Interviewer: The target is a thioesterase family protein from Gammaproteobacteria: MSHLENFKKKYPVIIDLKVQWGDMDAFNHVNNIMYFRYFESARIAFFEQVGDMQMKPDKVAPILAETSCRYKLPLTYPDNIKVGARVIENQEFGFVMEYAVYSEKHSRVTSIGTGRIVMIDYTTHEKVKVPEKFLVKIAAMQNTDID

The starting design is a 75-residue minibinder: GKLYTLQEINSRARALLPDDLDMTTRLINDLAGNPYILRVVMEVYFHGTKKTVVIDIEREKGTDLYRILSMEVEN

A model of the two together, with the target as the first chain:
Amino acid sequence: MSHLENFKKKYPVIIDLKVQWGDMDAFNHVNNIMYFRYFESARIAFFEQVGDMQMKPDKVAPILAETSCRYKLPLTYPDNIKVGARVIENQEFGFVMEYAVYSEKHSRVTSIGTGRIVMIDYTTHEKVKVPEKFLVKIAAMQNTDID
Amino acid sequence: GKLYTLQEINSRARALLPDDLDMTTRLINDLAGNPYILRVVMEVYFHGTKKTVVIDIEREKGTDLYRILSMEVEN
């Protein structure tokens, strides 16, 4: 199975992006912080497919508490990339997402990231449990049981 | 103190690390404490040696710019 086929099997939500010239920094690679914007785009696409997870300032919304990226191979302009998103772990007040960047130029996954999401009631500023409707939809999208 | 974008902070911290491809970056938000404080942790592995930079930064209210509170290099 090709690197692309393996990537597509792992991630129920995948977006296509083009690396922009302005994404690069003085080290002649995409700035390490730019990857978190790529992950954000994939996360938004994932939440849109779940439905009704968009931010509502007077209600419960998902907040990014922590995010990470491991850079196996740097990205450079030009490149067409695919960014995948999935949930890999349920937690009491949220979940952990995994992201992956597939580079067409390199024909492989070049970076893996994570994002820890916490559900916050914006009225009280307290953590709340993930609504069951979201957990059911996420499981259905991924066709898996999430721990 | 001077204000920086996150990209500028990352570039400054990266300049303190060896040139290597096996690198990680973590961003940690203190949801229970001060939401304007962010911790950036950058690590590189080079021949079994880990070098780490930890940076605490504070976001200037109403902007996407940050003040560096501390920067610490570990071998």

How does it sit?

Designer: Every structure and every effect on binding here comes from computation rather than experiment. The binder's first strand pairs with a target strand: Met23, Thr25, Leu27 and Asn29 make backbone hydrogen bonds to target Tyr71, Cys69, Thr67 and Ala65, respectively. In the preceding binder loop, Leu21 touches target Pro74 and Asp22 forms a salt bridge with target Arg70. The binder's first helix rests against target Phe27, Asn31 and Ile33. This design is our initial template.

Interviewer: What happens with glutamine in place of the binder's Asp22 and tyrosine in place of Met23?

Designer: Predicted binding is reduced. Gln22 touches target Lys72 but, being neutral, gives up the salt bridge. Tyr23 adds contact with target Asn32, while binder Gln7 loses its backbone hydrogen bond to target Asn31. Either mutation could be responsible.

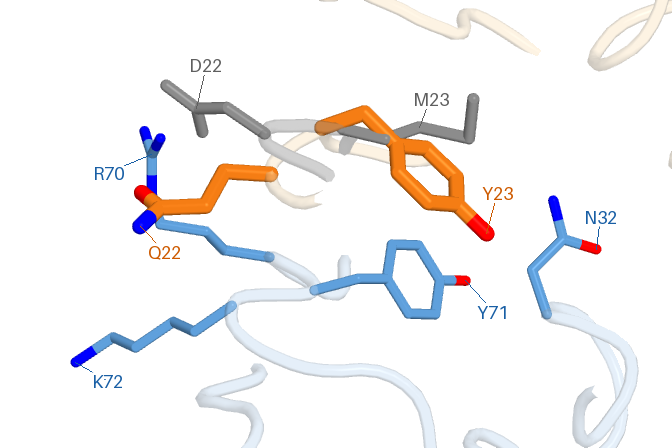
Gln22 and Tyr23 near target Asn32, Arg70, Tyr71 and Lys72, with old side chains gray, new ones orange and target residues blue. These views use one predicted model apiece and draw its polar contacts as dashes; some don't hold up in repeat predictions, and the text doesn't count them.

Interviewer: And glycine in place of Arg14, with leucine in place of Asp22?

Designer: Predicted affinity falls sharply. Glycine removes the helix's contact with target Phe27, and Leu22 trades the salt bridge for packing against target Asn32 and Tyr71. New hydrogen bonds to target Asn32 elsewhere apparently cannot compensate.

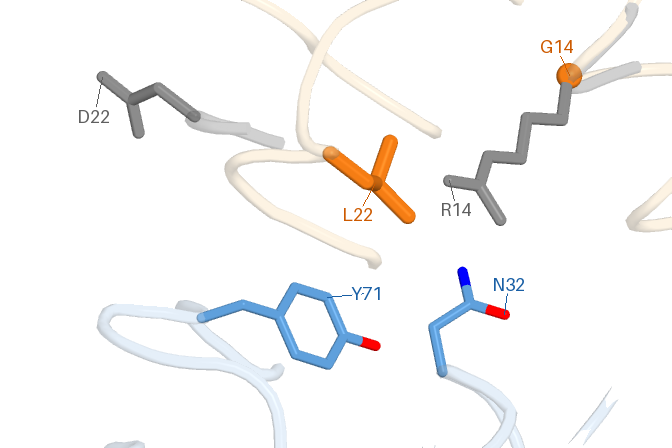
Gly14 and Leu22 with target Asn32 and Tyr71, the old binder overlaid on the new pose.

Interviewer: Serine in place of Gln7 and tyrosine in place of Leu21?

Designer: Predicted binding is essentially unchanged. Tyr21 spreads across target Lys72, Leu73 and Pro74, but the short Ser7 hardly reaches target Asn31 and Ile33, and binder Ser11 loses a hydrogen bond. Gain and loss may cancel.

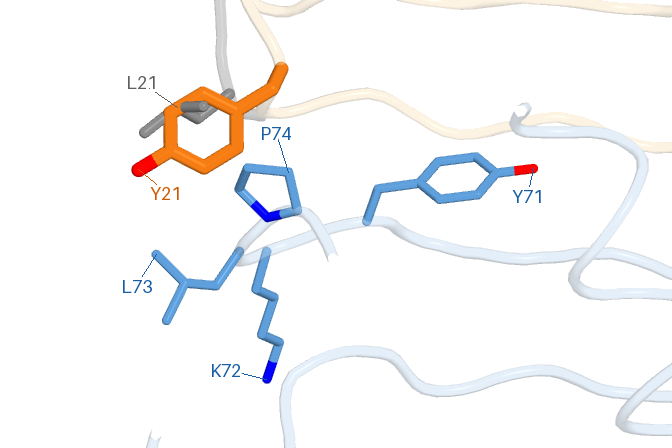
Tyr21 beside target Tyr71, Lys72, Leu73 and Pro74.

Interviewer: What about histidine in place of Leu6 and isoleucine in place of Met23?

Designer: The pair is predicted to destabilize the complex severely. In the template, Leu6 lies against target Ile33 and Met23 against target Tyr71. The mutant cannot be placed reliably, so contacts offer no explanation.

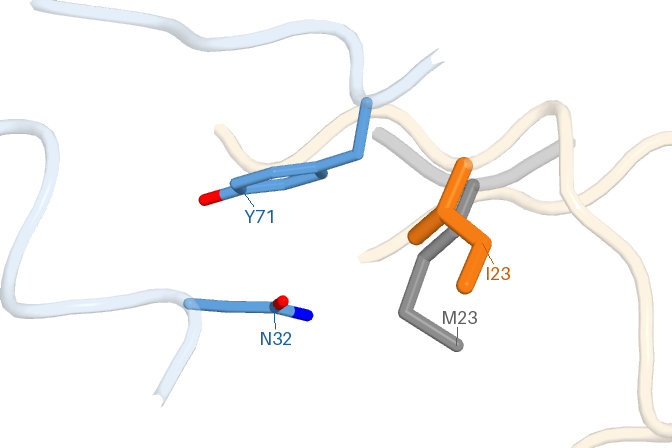
Ile23 with target Asn32 and Tyr71.

Interviewer: Alanine in place of Ile28 and methionine in place of Asn29?

Designer: That is expected to reduce affinity. Met29 keeps the strand pairing and leans on target Ala65, but little Ala28 loses most of the packing against target Glu66, which may be the cost.

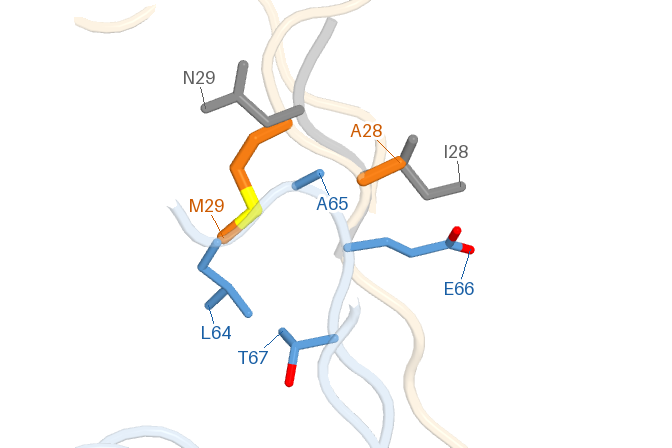
Ala28 and Met29 opposite target Leu64 through Thr67.

Interviewer: Serine in place of Asn10, with tyrosine in place of Leu21?

Designer: Predicted affinity rises, and this becomes the template. On the helix, Ser10 keeps contact with target Ile33 and adds a hydrogen bond to target Asn31. The broader Tyr21 reaches target Lys72 as well as Pro74. This round does not separate their contributions.

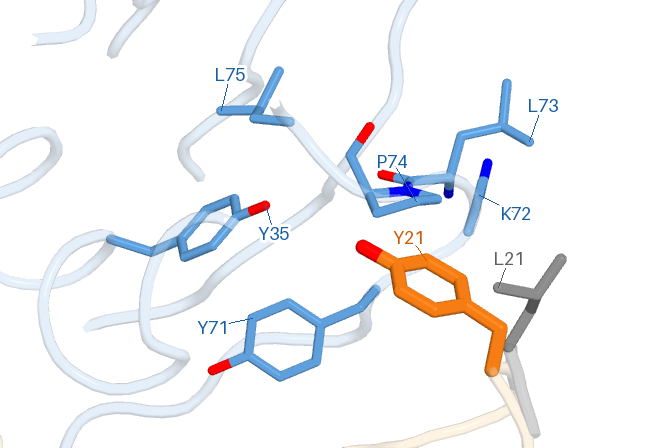
Tyr21 with target Tyr35 and Tyr71 through Leu75.

Interviewer: From there, valine in place of Tyr21 and serine in place of Arg26?

Designer: These are predicted to be harmless, though the template stays. Val21 only grazes the target, and Ser26 gives up the strand's salt bridge to target Glu66. Neither the ring nor that charge pair seems essential.

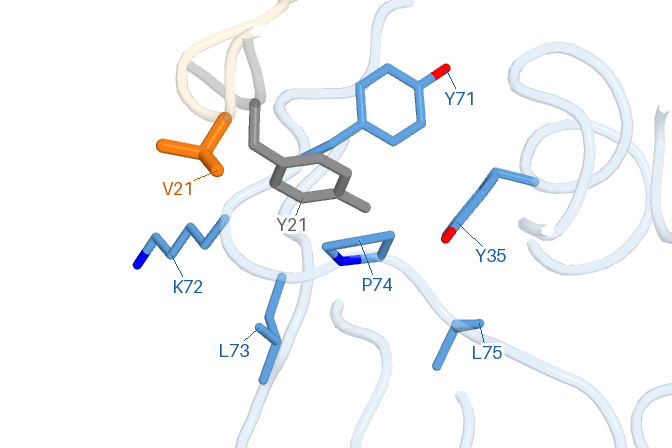
Val21 with target Tyr35 and Tyr71 through Leu75.

Interviewer: Tyrosine in place of Thr24 and leucine in place of Asn29?

Designer: Predicted affinity holds steady. Tyr24 touches target Ser68 in addition to Arg70. Leu29 swaps a hydrogen bond to the backbone of target Leu64 for nonpolar contact there. Extra packing along the strand brings no evident benefit here.

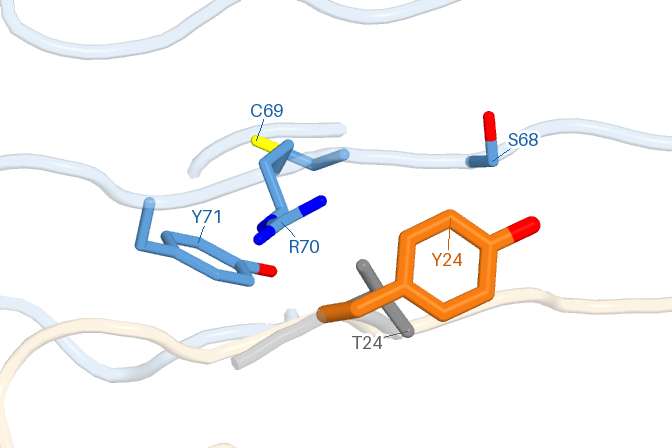
Tyr24 across from target Ser68 through Tyr71.

Interviewer: How about isoleucine in place of Leu6 and threonine in place of Asp22?

Designer: Together they are predicted to be harmful. Ile6 still meets target Ile33, whereas Thr22 loses the salt bridge to target Arg70. Each Asp22 replacement has accompanied a setback, suggesting its charge matters, although none comes alone.

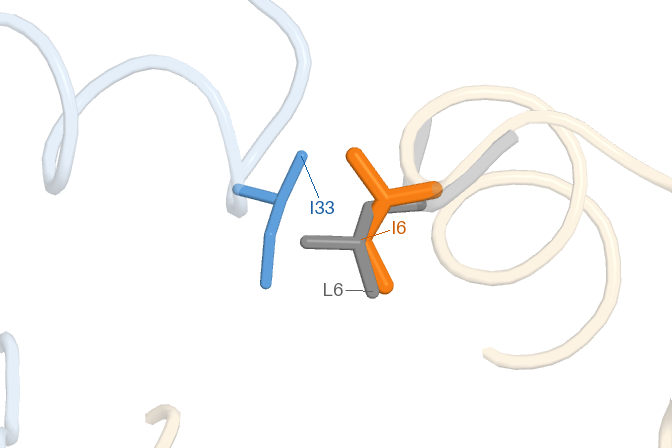
Ile6 beside target Ile33.

Interviewer: Valine in place of Ile28 and isoleucine in place of Asn29?

Designer: Predicted binding stays about level. Unlike alanine, Val28 is large enough to preserve packing against target Glu66. Ile29 retains the bond to target Ala65, which runs between backbones and needs no polar side chain.

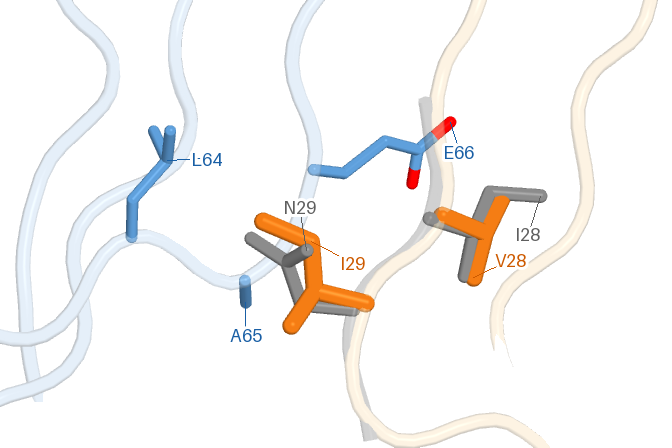
Val28 and Ile29 opposite target Leu64, Ala65 and Glu66.

Interviewer: Lysine in place of Gln7 and phenylalanine in place of Leu27?

Designer: Predicted affinity falls. Lys7 gains hydrogen bonds to the backbone of target Gly22 and Met24, and the binder's new Phe27 adds contact with target Ile33 and Phe36. These gains leave the decline unexplained.

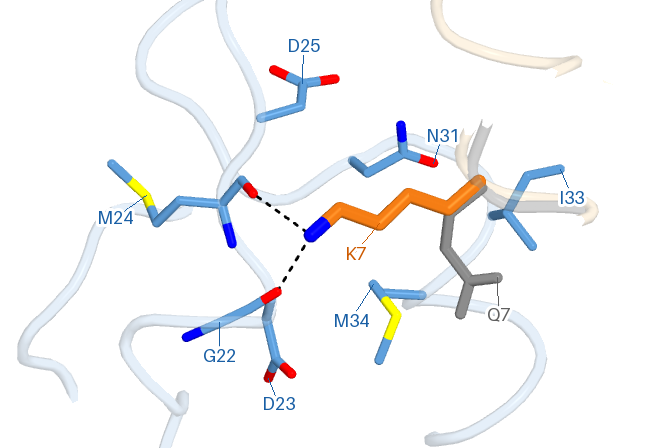
Lys7 near target Gly22, Met24, Asp25 and Asn31.

Interviewer: What of tryptophan in place of Tyr21 and tyrosine in place of Met42?

Designer: Predicted binding is greatly reduced. Trp21 widens the loop's contact to span target Tyr71 through Pro74, and Tyr42, on the second strand, presses against target Asn32, which methionine only brushes. Binder Asn29 loses its bond to target Leu64, so the added bulk may shift the fit.

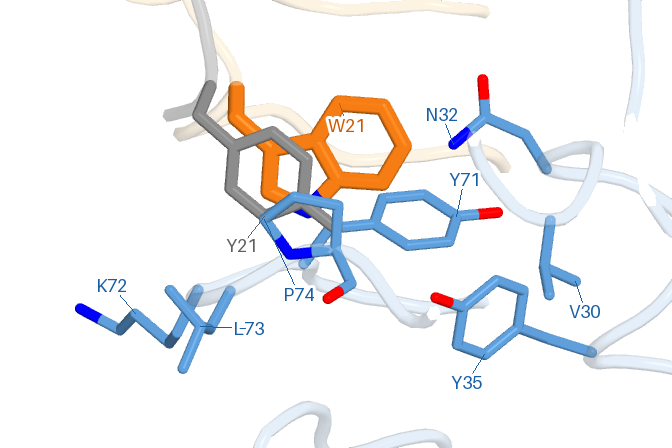
Trp21 with target Asn32, Tyr35 and Tyr71 through Pro74.

Interviewer: Glutamate in place of Gln7 and glutamine in place of Arg14?

Designer: Expected affinity hardly moves. Glu7 gains a salt bridge to target Arg37 but leaves target Met34. Gln14 still rests on target Phe27, so that contact seems not to need a charge.

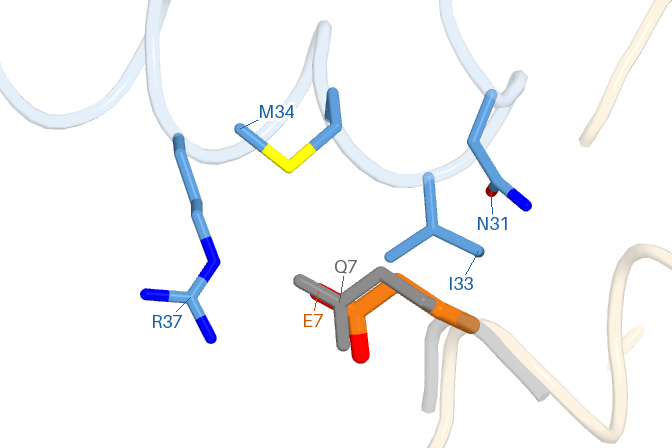
Glu7 with target Asn31, Ile33, Met34 and Arg37.

Interviewer: Arginine in place of Leu6 and glycine in place of Asp30?

Designer: This round is predicted to be neutral. Arg6 maintains contact with target Ile33, plausibly through its hydrocarbon stem. Asp30, in a binder loop, only skims target Ile63, leaving glycine little to lose.

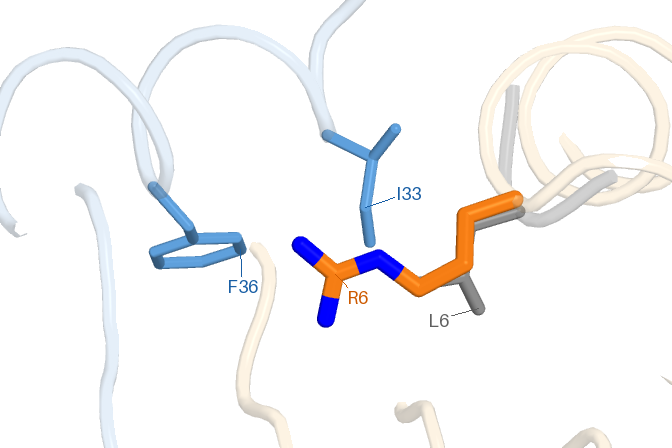
Arg6 near target Ile33 and Phe36.

Interviewer: Glutamate in place of both Gln7 and Ala15?

Designer: Predicted binding is about the same. Glu7 again pairs with target Arg37, while Glu15, like alanine, scarcely reaches target Phe27. Binder Ser10 loses its hydrogen bond to target Asn31 without a net penalty.

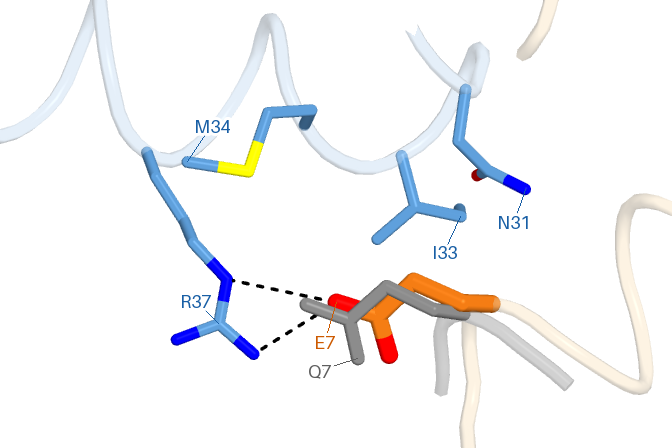
Glu7 alongside target Asn31, Ile33, Met34 and Arg37.

Interviewer: Tryptophan in place of Leu6 and histidine in place of Leu27?

Designer: These mutations are expected to reduce affinity substantially. Trp6 still touches target Ile33 and His27 reaches target Phe36, but binder Gln7 loses its hold on target Asn31 and Met34. The bulky indole may displace the helix, and polar histidine may suit its nonpolar surroundings poorly.

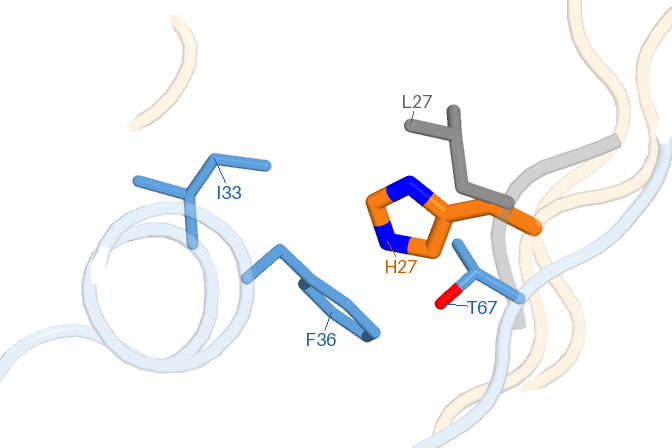
His27 with target Ile33, Phe36 and Thr67.

Interviewer: Phenylalanine in place of Met23 and isoleucine in place of Leu27?

Designer: Predicted binding is improved, and both enter the template. Phe23 adds packing against target Asn32 and Tyr71, and Ile27 against target Phe36, with their backbone bonds intact. A closer hydrophobic fit may outweigh losing binder Ser10's hydrogen bond and Arg14's contact, though neither mutation can be credited alone.

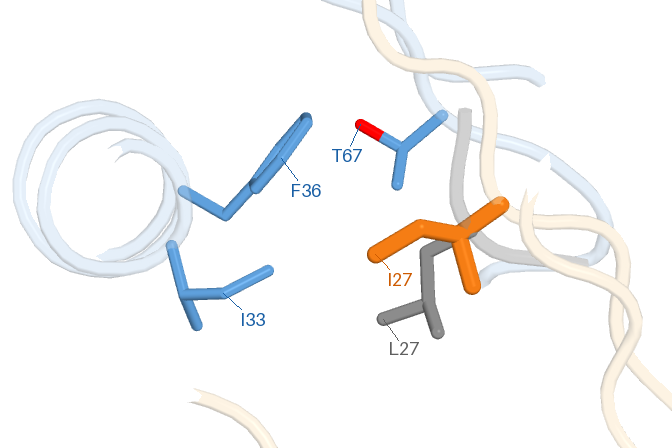
Ile27 with target Ile33, Phe36 and Thr67.

Interviewer: Lysine in place of Leu6 and leucine in place of Arg26?

Designer: No real change in affinity is predicted, so the template stands. Lys6 keeps the contact with target Ile33. Leu26 gives up the salt bridge to target Glu66, which again looks dispensable.

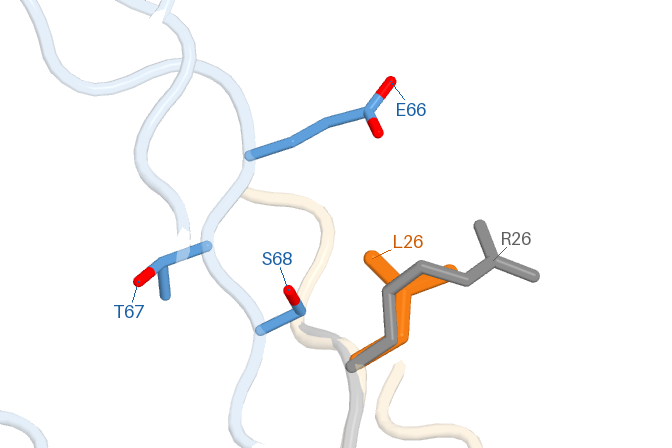
Leu26 opposite target Glu66, Thr67 and Ser68.

Interviewer: Aspartate in place of Phe23 and methionine in place of Ile27?

Designer: That is predicted to destabilize the complex. Asp23 hydrogen-bonds to target Asn32 but sets a charge against target Tyr71. Met27 still touches target Phe36 but no longer packs against Thr67. Poorer nonpolar packing is a plausible cause.

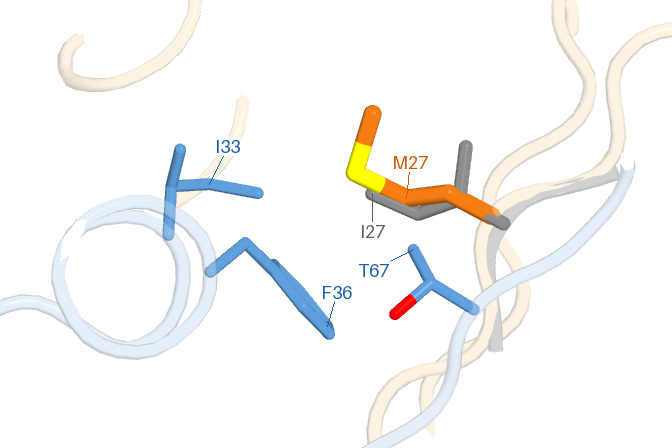
Met27 with target Ile33, Phe36 and Thr67.

Interviewer: Which design comes out best overall?

Designer: The one carrying Ser10, Tyr21, Phe23 and Ile27, whose predicted binding is far better than the starting design's: GKLYTLQEISSRARALLPDDYDFTTRIINDLAGNPYILRVVMEVYFHGTKKTVVIDIEREKGTDLYRILSMEVEN

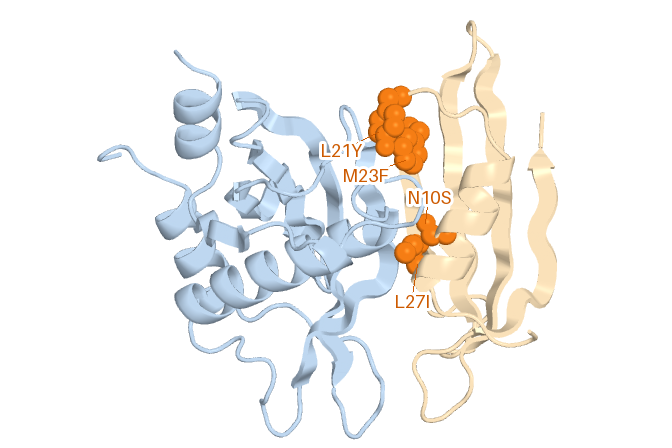
The final complex, with the target pale blue, the binder pale orange and side chains that differ from the start as orange spheres.

Interviewer: So what does this target want from a binder?

Designer: The predictions favor a strand paired with target Ala65 through Tyr71, using the backbone of binder positions 23, 25, 27 and 29. Its best side-chain combination is aromatic Phe23 against target Tyr71 and branched, nonpolar Ile27 against target Phe36, with Thr25 between them hydrogen-bonding to target Tyr71. They also favor aspartate at 22 for target Arg70, and apparently at least valine's bulk at 28 for target Glu66. On the helix, Gln7, Ser10 and Ser11 cover target Asn31 and Ile33.

Binder positions 26 and 29 look permissive, 21 accepts tyrosine or valine, and 6 takes leucine, arginine or lysine. Since the mutations come in pairs, the cautions are inferences: avoid removing the charge at 22, putting rings at 6 or 27, placing aspartate at 23, or enlarging 21 and 42 together. More contact alone does not ensure better predicted binding.